# Side-chain requirements of a minibinder against TsaE

The surface covered by the binder on TsaE, a bacterial tRNA threonylcarbamoyladenosine biosynthesis protein, centred on an exposed strand edge. Beside it lay a hydrophobic patch, a loop bearing a phenylalanine, and a charged rim. Mutants of a 74-residue minibinder were each compared with the reference, the best design up to that point. All structures, and the direction of every shift in binding, came from computation and were not checked experimentally.

Target sequence: MITSAKFSPDEICTDAAATRAHAARHLSLLSPGTILRLHGPLGAGKSEWVRGLAQALGVQGDIPSPTFTLCQPLLGGQLPLEHWDLYRLENARDWDSLGWPDCLITSGLVAVEWPERYPGEWPKNTLDLTLTPQPDGSRILSWR

Starting binder sequence: MIRGSVTIYLLPGPGAKVTVEVSPENRDVRILDVEVEQRGRILIVRITWASRKERQPMRVEMDEERNTVRIIFL

Co-folded model of the target and the binder:
Amino acid sequence: MITSAKFSPDEICTDAAATRAHAARHLSLLSPGTILRLHGPLGAGKSEWVRGLAQALGVQGDIPSPTFTLCQPLLGGQLPLEHWDLYRLENARDWDSLGWPDCLITSGLVAVEWPERYPGEWPKNTLDLTLTPQPDGSRILSWR
Amino acid sequence: MIRGSVTIYLLPGPGAKVTVEVSPENRDVRILDVEVEQRGRILIVRITWASRKERQPMRVEMDEERNTVRIIFL
């Protein structure tokens, strides 16, 4: 069991393919029950990173991220993967309706975009990845 | 047969309907139960199935014209 994906140096990913490859390289370091918080502005590559993780797990086909989906289950690979996007959550009632964070799977991996929308405590098995766009169009990926 | 389950959380807007479909090419899966629950703005869909395979791909799509979320076992 790997308790942290820490200690990878910051990496520069020049395009979508590099971003997906970054996720693929780190999959073997992630244990079931890990929650990945993905930080960065709109367009930083968060969803692309999740696509890379899903592909490395063996999830087949195109992986859409429709705006109406709060949680996209990504099944068919070696582990269950859930892709959450919290951008559209608005108030305390939404969190209560979800039963957040107890609703999260523990049998696979959970990737969460816009994690700062939830003001409460996160489970201990949570890792943070920040995607920082650069002026030249690349992004820097930093584990925390 | 191997049992599987999934819970899907959606913000589809008011009046959205849900369908659970099995693609014609999929001869391995049988849907056992579908529960749909509305909690505030959030629509929660719980699906239980039996499959000949351990891994069962699935897709979620929106049919905007019919205001229907389609959950498709591939």
């Amino acid at each position: 069991m790997i308790t942290s994906a820490k200690f990878s140096p910051d990496e520069i990913c020049t395009d979508a393919a590099a971003t997906r490859a970054h996720a693929a390289r780190h999959l073997s370091l992630l244990s079931p029950g890990t929650i990945l918080r993905l930080h960065g502005p709109l367009g930083a590559g968060k969803s692309e990173w999740v696509r890379g993780l899903a592909q490395a797990l063996g999830v087949q086909g195109d992986i859409p991220s429709p705006t109406f989906t709060l949680c996209q289950p990504l099944l068919g690979g070696q582990l269950p993967l859930e892709h959450w996007d919290l951008y559209r959550l608005e108030n305390a009632r939404d969190w209560d309706s979800l039963g957040w964070p107890d609703c999260l799977i523990t049998s696979g991996l959970v990737a969460v975009e816009w994690p700062e929308r939830y003001p409460g405590e996160w489970p201990k098995n949570t890792l943070d990845l920040t995607l920082t766009p650069q002026p030249d169009g690349s992004r820097i990926l930093s584990w925390r | 047969m191997i049992r599987g389950s999934v819970t899907i959380y959606l913000l589809p807007g008011p009046g959205a309907k849900v369908t659970v479909e099995v693609s014609p090419e999929n001869r391995d899966v049988r849907i056992l139960d579908v529960e749909v629950e509305q909690r505030g703005r959030i629509l929660i869909v719980r699906i239980t199935w039996a499959s000949r395979k351990e891994r069962q791909p699935m897709r979620v799509e929106m049919d905007e014209e019919r205001n229907t979320v389609r959950i498709i076992f591939l």

## 1. Ile8Leu, Leu11Glu and Glu61Gln

Binder Ile8 rested on target Pro73, and Glu61 grazed target Phe68. Binder Leu11 paired its backbone with Phe68 and lay against target Leu70 and Arg88. Predicted affinity was lower for this mutant. Glu11 formed a salt bridge with Arg88, but binder Arg41 lost its bridge to target Glu90, and binder Tyr9 left Leu70. Charge beside the hydrophobic patch may have been costly, although no change was isolated.

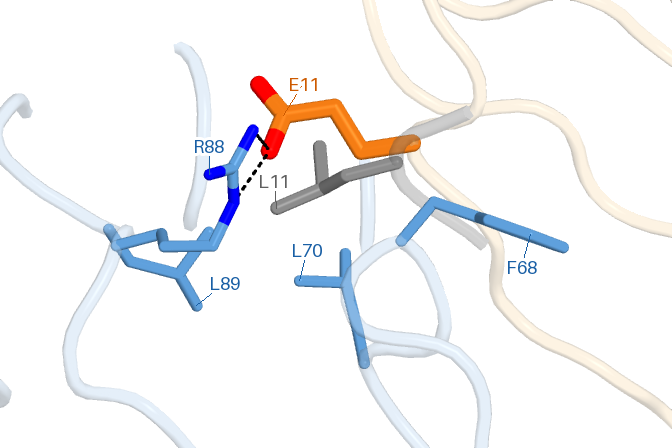
Leu11Glu, with the old side chain gray, the new one orange, and target Phe68, Leu70, Arg88 and Leu89 blue. These views use one predicted model apiece and draw its polar contacts as dashes; the discussion ignores those that don't recur across predictions.

## 2. Ile8Val

Binder Ile8, in contact with target Pro73, was shortened by one carbon. The mutant was predicted to bind more tightly and became the reference. Val8 met the same proline, so the contacts offered no clear explanation. A compact, β-branched side chain may suit this strand position.

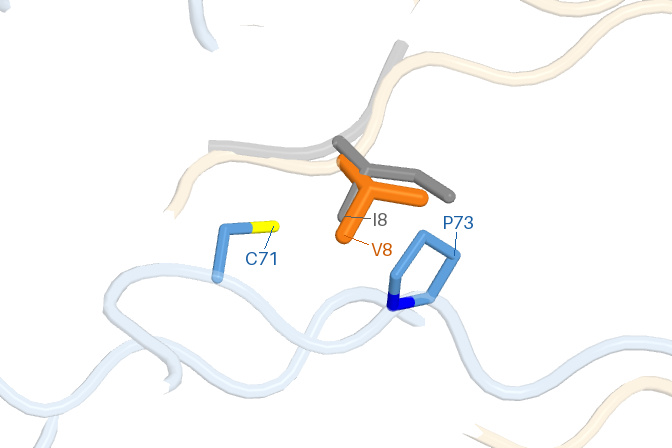
Ile8Val beside target Cys71 and Pro73.

## 3. Val6Arg and Arg41Met

Binder Val6 covered target Pro73 and Leu75, while Arg41 formed a salt bridge with target Asp94 and a hydrogen bond to the backbone of target Arg88. Predicted binding was greatly reduced. Arg6 kept the same neighbours, but Met41 had no lasting contact. Either charge on a nonpolar surface or the lost polar bonds could have contributed.

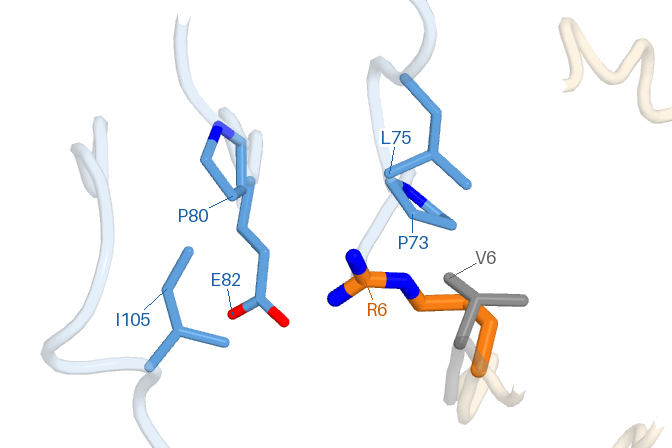
Val6Arg near target Pro73, Leu75 and Glu82.

## 4. Thr7Tyr

Binder Thr7 only brushed target Pro73. With tyrosine there, predicted binding was essentially unchanged, and threonine was retained. The ring made equally little contact, suggesting that this side chain pointed away from the interface.

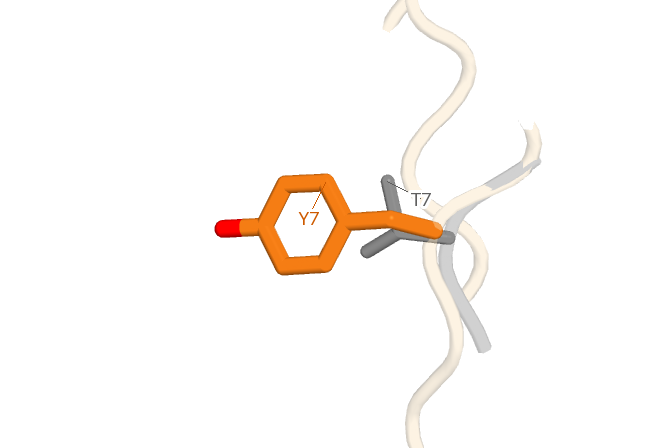
Thr7Tyr, with no target residue near enough to be drawn.

## 5. Tyr9Leu

Binder Tyr9 made backbone hydrogen bonds with target Leu70 and Cys71 and nestled among those residues, Trp84 and Leu98. The change was computed to be strongly unfavorable. Leu9 preserved the strand pairing but no longer reached Leu98, so the patch probably needed a larger, flatter side chain to fill it.

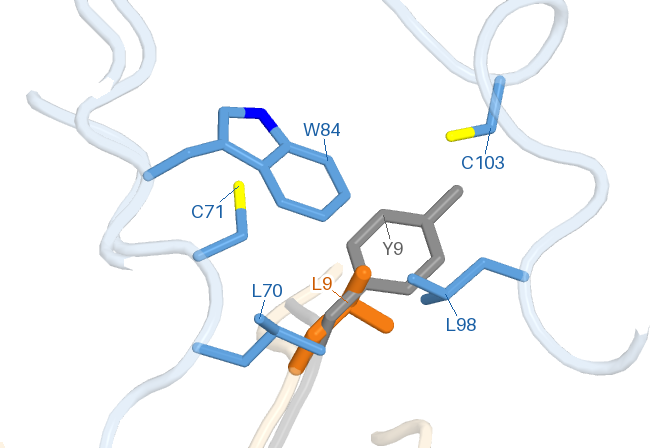
Tyr9Leu among target Leu70, Cys71, Trp84 and Leu98.

## 6. Val8Leu and Ile44Tyr

Binder Val8 sat on target Pro73, and Ile44 lightly touched target Ser97. This mutant was predicted to bind far more weakly. Leu8 still met Pro73, whereas Tyr44 found no stable partner, and binder Arg39 and Ile42 lost packing against target Ser97 and Asp94, respectively. The bulky ring may have disturbed its neighbours, although leucine at position 8, shared with mutant 1, could also have contributed.

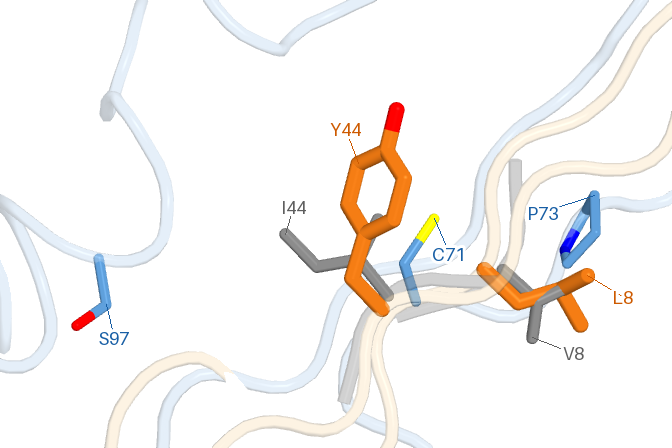
Val8Leu and Ile44Tyr with target Cys71, Pro73 and Ser97.

## 7. Ile42Leu

Binder Ile42 lay between Leu70 on the target's strand and Asp94 and Leu98 on its helix. Moving the side-chain branch lowered predicted affinity. Leu42 kept Leu98 and reached target Ser97 but gave up Leu70 and Asp94, implying that shape mattered here as well as hydrophobicity.

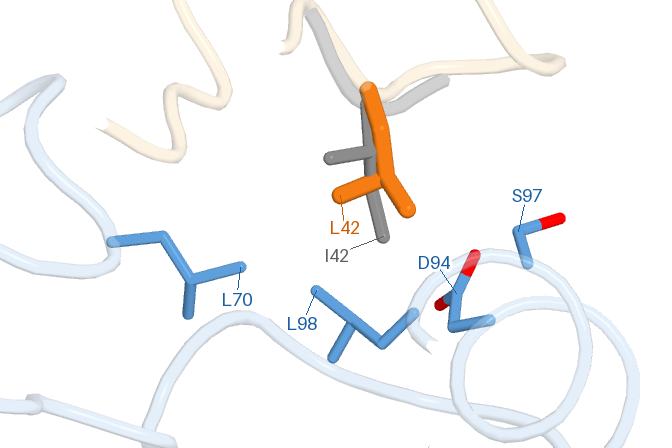
Ile42Leu among target Leu70, Asp94, Ser97 and Leu98.

## 8. Tyr9Phe

This change removed the hydroxyl from binder Tyr9, which occupied the patch around target Trp84 and Leu98. Predicted affinity stayed about level, and the reference stood. Phe9 kept all the tyrosine's contacts and added target Cys103. Together with mutant 5, this pointed to the ring as the important feature.

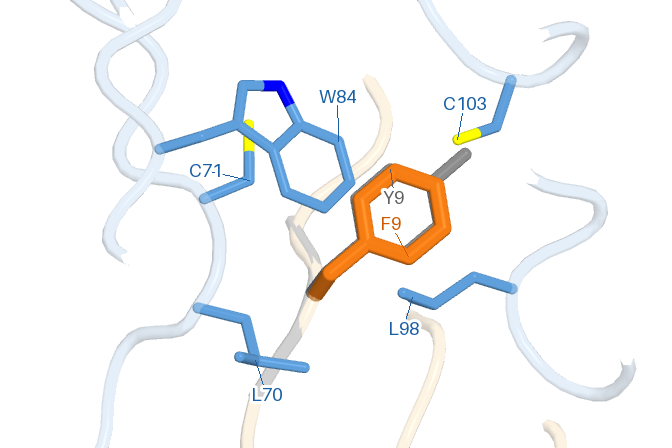
Tyr9Phe among target Leu70, Trp84, Leu98 and Cys103.

## 9. Arg39Lys

Binder Arg39 leaned on target Ser97 and exchanged hydrogen bonds with it. Lysine was computed to be about neutral and was not adopted. It maintained the packing without the hydrogen bonds, which therefore seemed to contribute little, perhaps because water competed for them.

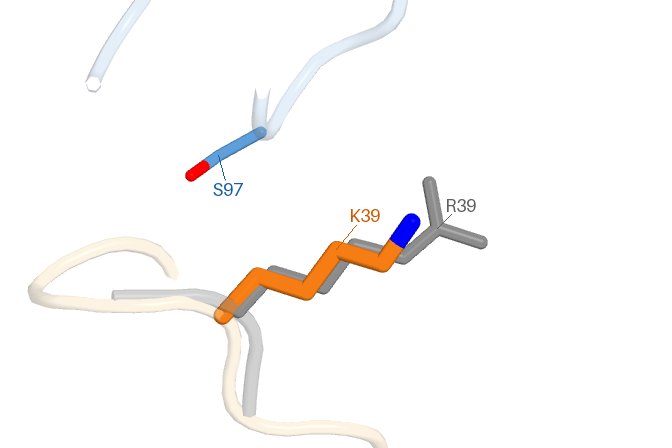
Arg39Lys beside target Ser97.

## 10. Ser5Pro, Arg41Asp and Met62Thr

In the binder, Ser5 had no regular partner, Arg41 engaged target Arg88 and Asp94, and Met62 touched target Phe68. Predicted binding was roughly unchanged, and none of the changes was kept. Pro5 remained off the interface, and Asp41 replaced the salt bridge with a like charge near Asp94. Thr62, however, hydrogen-bonded to target Thr67 and contacted target Pro66 and Phe68. A gain there may have offset a loss at the rim.

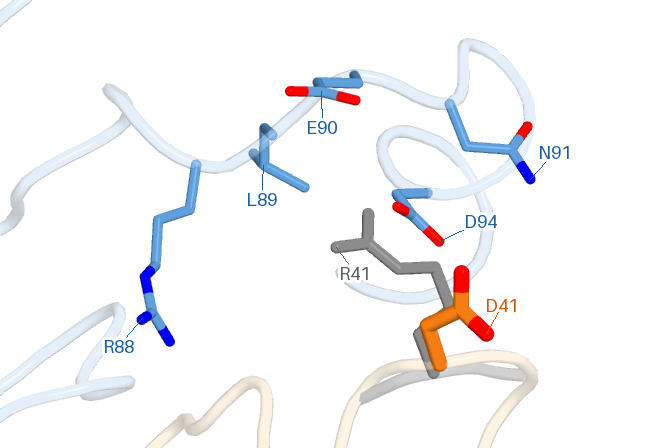
Arg41Asp near target Arg88, Glu90 and Asp94.

## 11. Leu11Lys, Arg41Pro and Ile42Glu

Binder Leu11, Arg41 and Ile42 together contacted target Phe68, Leu70, Arg88, Asp94 and Leu98. Predicted affinity was much lower after their replacement. The mutant could not be placed reliably on the target, so its contacts were unknown. Charging two hydrophobic positions while constraining a loop with proline plausibly disrupted this side of the interface.

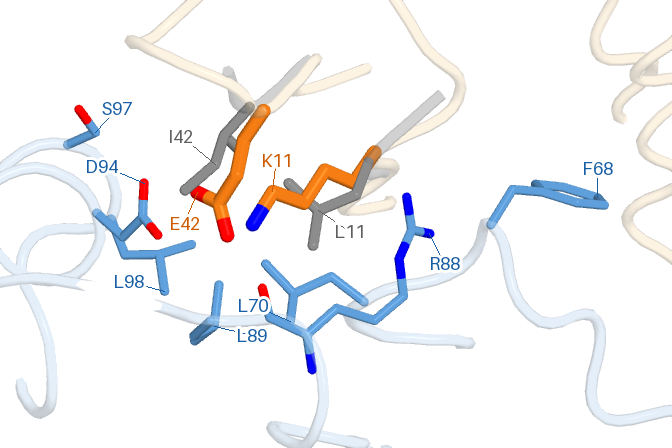
Leu11Lys and Ile42Glu, laid onto the reference pose, near target Phe68, Leu70, Arg88, Asp94 and Leu98.

## 12. Pro57Phe and Glu61Ala

Binder Pro57 made only glancing contact with target Leu75 and Gly76, as did Glu61 with target Phe68. Predicted binding improved, and both changes entered the reference. Phe57 spread over target Val59, Gln60 and Gly76, and binder Gln56 gained a backbone hydrogen bond with Gly76. Ala61 made no persistent contact, so the wider footprint of the ring was a plausible explanation, though the changes were not tested separately.

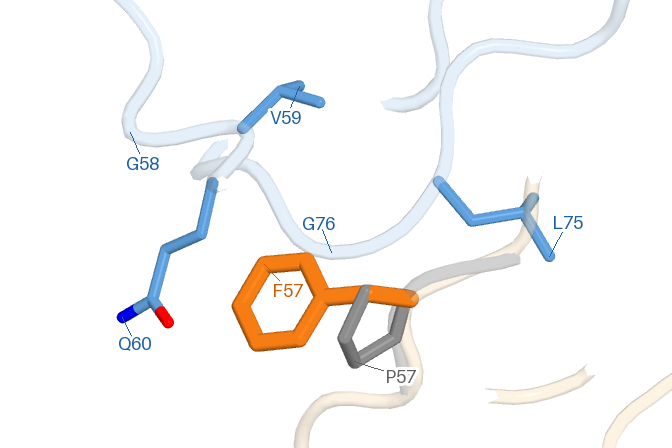
Pro57Phe beside target Val59, Gln60, Leu75 and Gly76.

## 13. Glu64Leu

Glu64, in a binder loop, lay against target Phe68. Leucine was computed to be highly unfavorable. It did not hold that contact, the binder shifted on the target, and binder Leu10 parted from target Thr69. Glutamate may have helped to position the loop, although its contact alone hardly explained so large an effect.

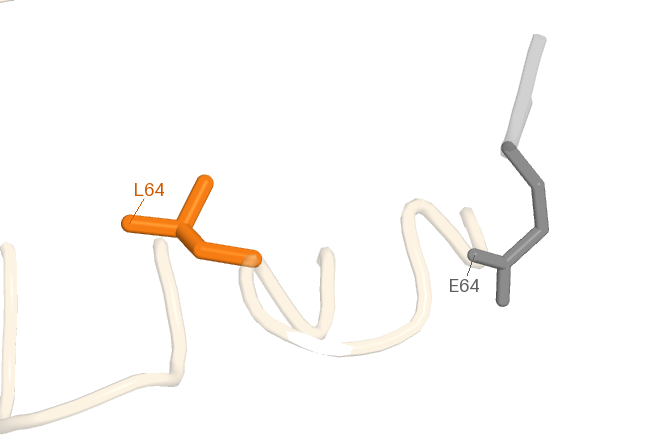
Glu64Leu, with the old binder laid onto the new pose and no target residue close enough to be drawn.

## 14. Gly40Asp

Gly40, in another binder loop, scarcely met target Ser97. The mutant was predicted to bind about as tightly as the reference, which was retained. Asp40 touched target Arg93 but also approached the negative charge of target Asp94, and the two effects may have cancelled.

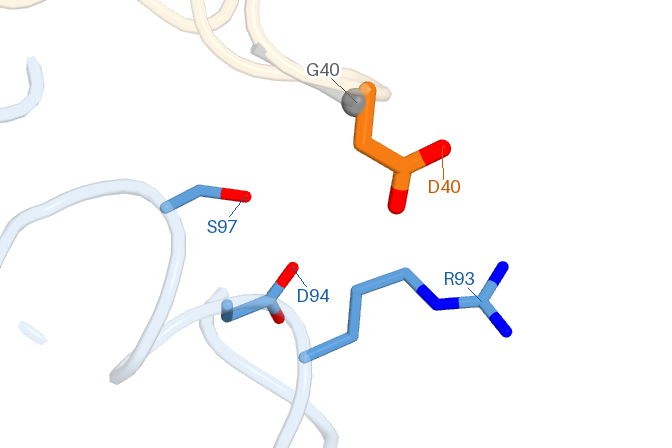
Gly40Asp near target Arg93, Asp94 and Ser97.

## 15. Gly13Pro, Ala61Glu and Met62Thr

Binder Gly13 and Ala61 lacked stable contacts, while Met62 rested on target Phe68. Predicted affinity was higher, and this mutant, with the original Glu61 restored, became the reference. Binder Pro13 and Val18 both closed onto Phe68. Thr62 and binder Glu64 hydrogen-bonded to target Thr67, while Glu61 merely skimmed target Pro66. Fuller enclosure of this target loop probably helped, but no single change could be credited.

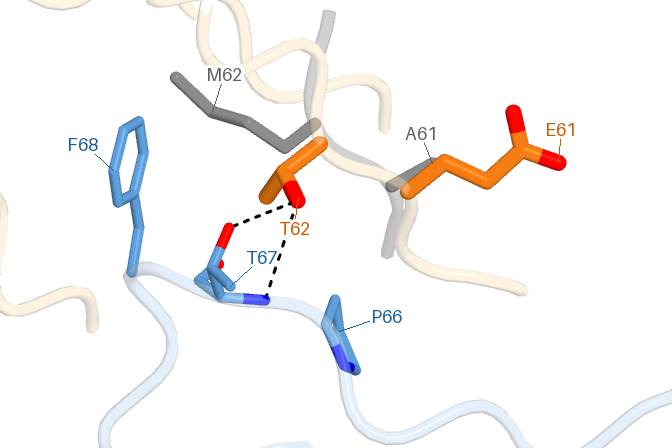
Met62Thr and Ala61Glu beside target Pro66, Thr67 and Phe68.

## 16. Ile42Asp

Binder Ile42 still spanned target Leu70, Asp94 and Leu98. Aspartate reduced predicted binding and was set aside. Only the Leu98 contact survived. As with leucine, the failure to connect the target's strand and helix was a likely cause, here perhaps with the cost of placing a carboxylate on a nonpolar surface.

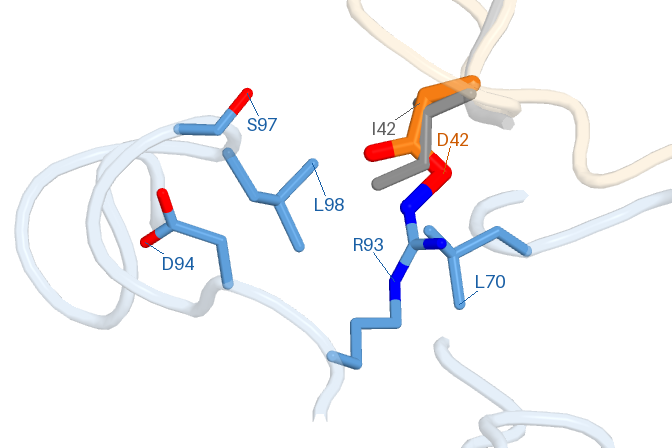
Ile42Asp among target Leu70, Asp94 and Leu98.

## 17. Leu11Phe

Binder Leu11 paired its backbone with target Phe68 and now lay against target Arg88 and Leu89. Predicted binding was effectively unchanged, so leucine remained. Phe11 also reached target Leu70 and Asp94, but binder Arg41 lost its salt bridge with Asp94, possibly balancing the added packing.

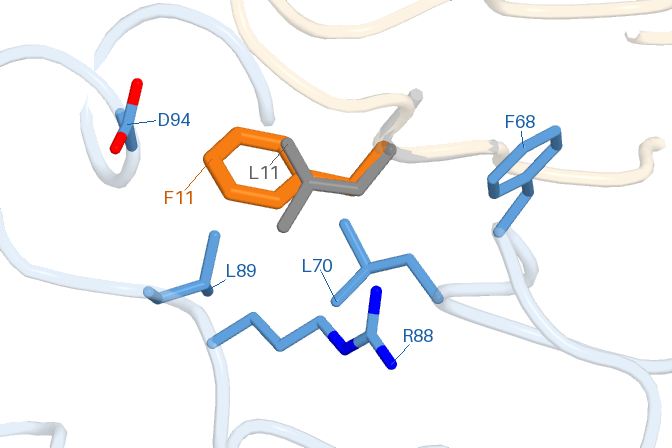
Leu11Phe among target Phe68, Leu70, Arg88, Leu89 and Asp94.

## The best design and the preferences of the target

Mutant 15 was the best overall, with a predicted affinity far higher than that of the start. It differed by Ile8Val, Gly13Pro, Pro57Phe and Met62Thr.

Final binder sequence: MIRGSVTVYLLPPPGAKVTVEVSPENRDVRILDVEVEQRGRILIVRITWASRKERQFMRVETDEERNTVRIIFL

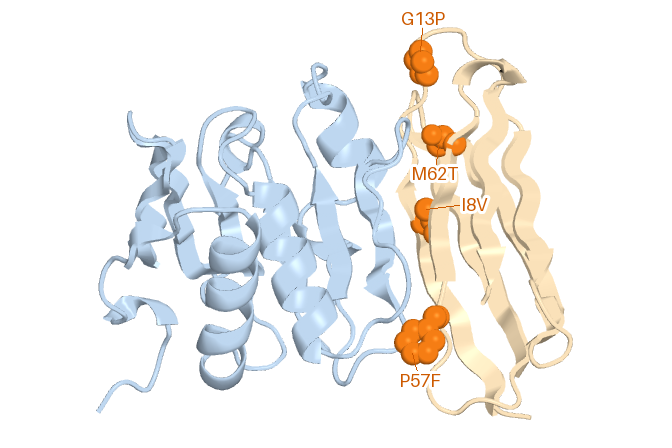
The final complex, with the target pale blue, the binder pale orange, and side chains that differ from the start as orange spheres.

The predictions favored a binder whose backbone, at positions 9 and 11, paired with target Phe68, Leu70 and Cys71. The hydrophobic centre was best served by an aromatic ring at binder position 9, isoleucine at 42, and leucine or phenylalanine at 11. Valines at 6 and 8 covered target Pro73. At the margins, the favored designs carried Phe57 near target Val59, and Pro13, Thr62 and Glu64 around target Thr67 and Phe68, although only Glu64 among these was changed alone.

Binder positions 7, 39 and 40 tolerated the substitutions tried, and the Arg41 salt bridge could be spared in at least one combination. The predictions argued against leucine at 9 or 64 and against leucine or aspartate at 42. Less certainly, because these came only in combinations, they also disfavored charge at 6 or 11, leucine at 8 and tyrosine at 44.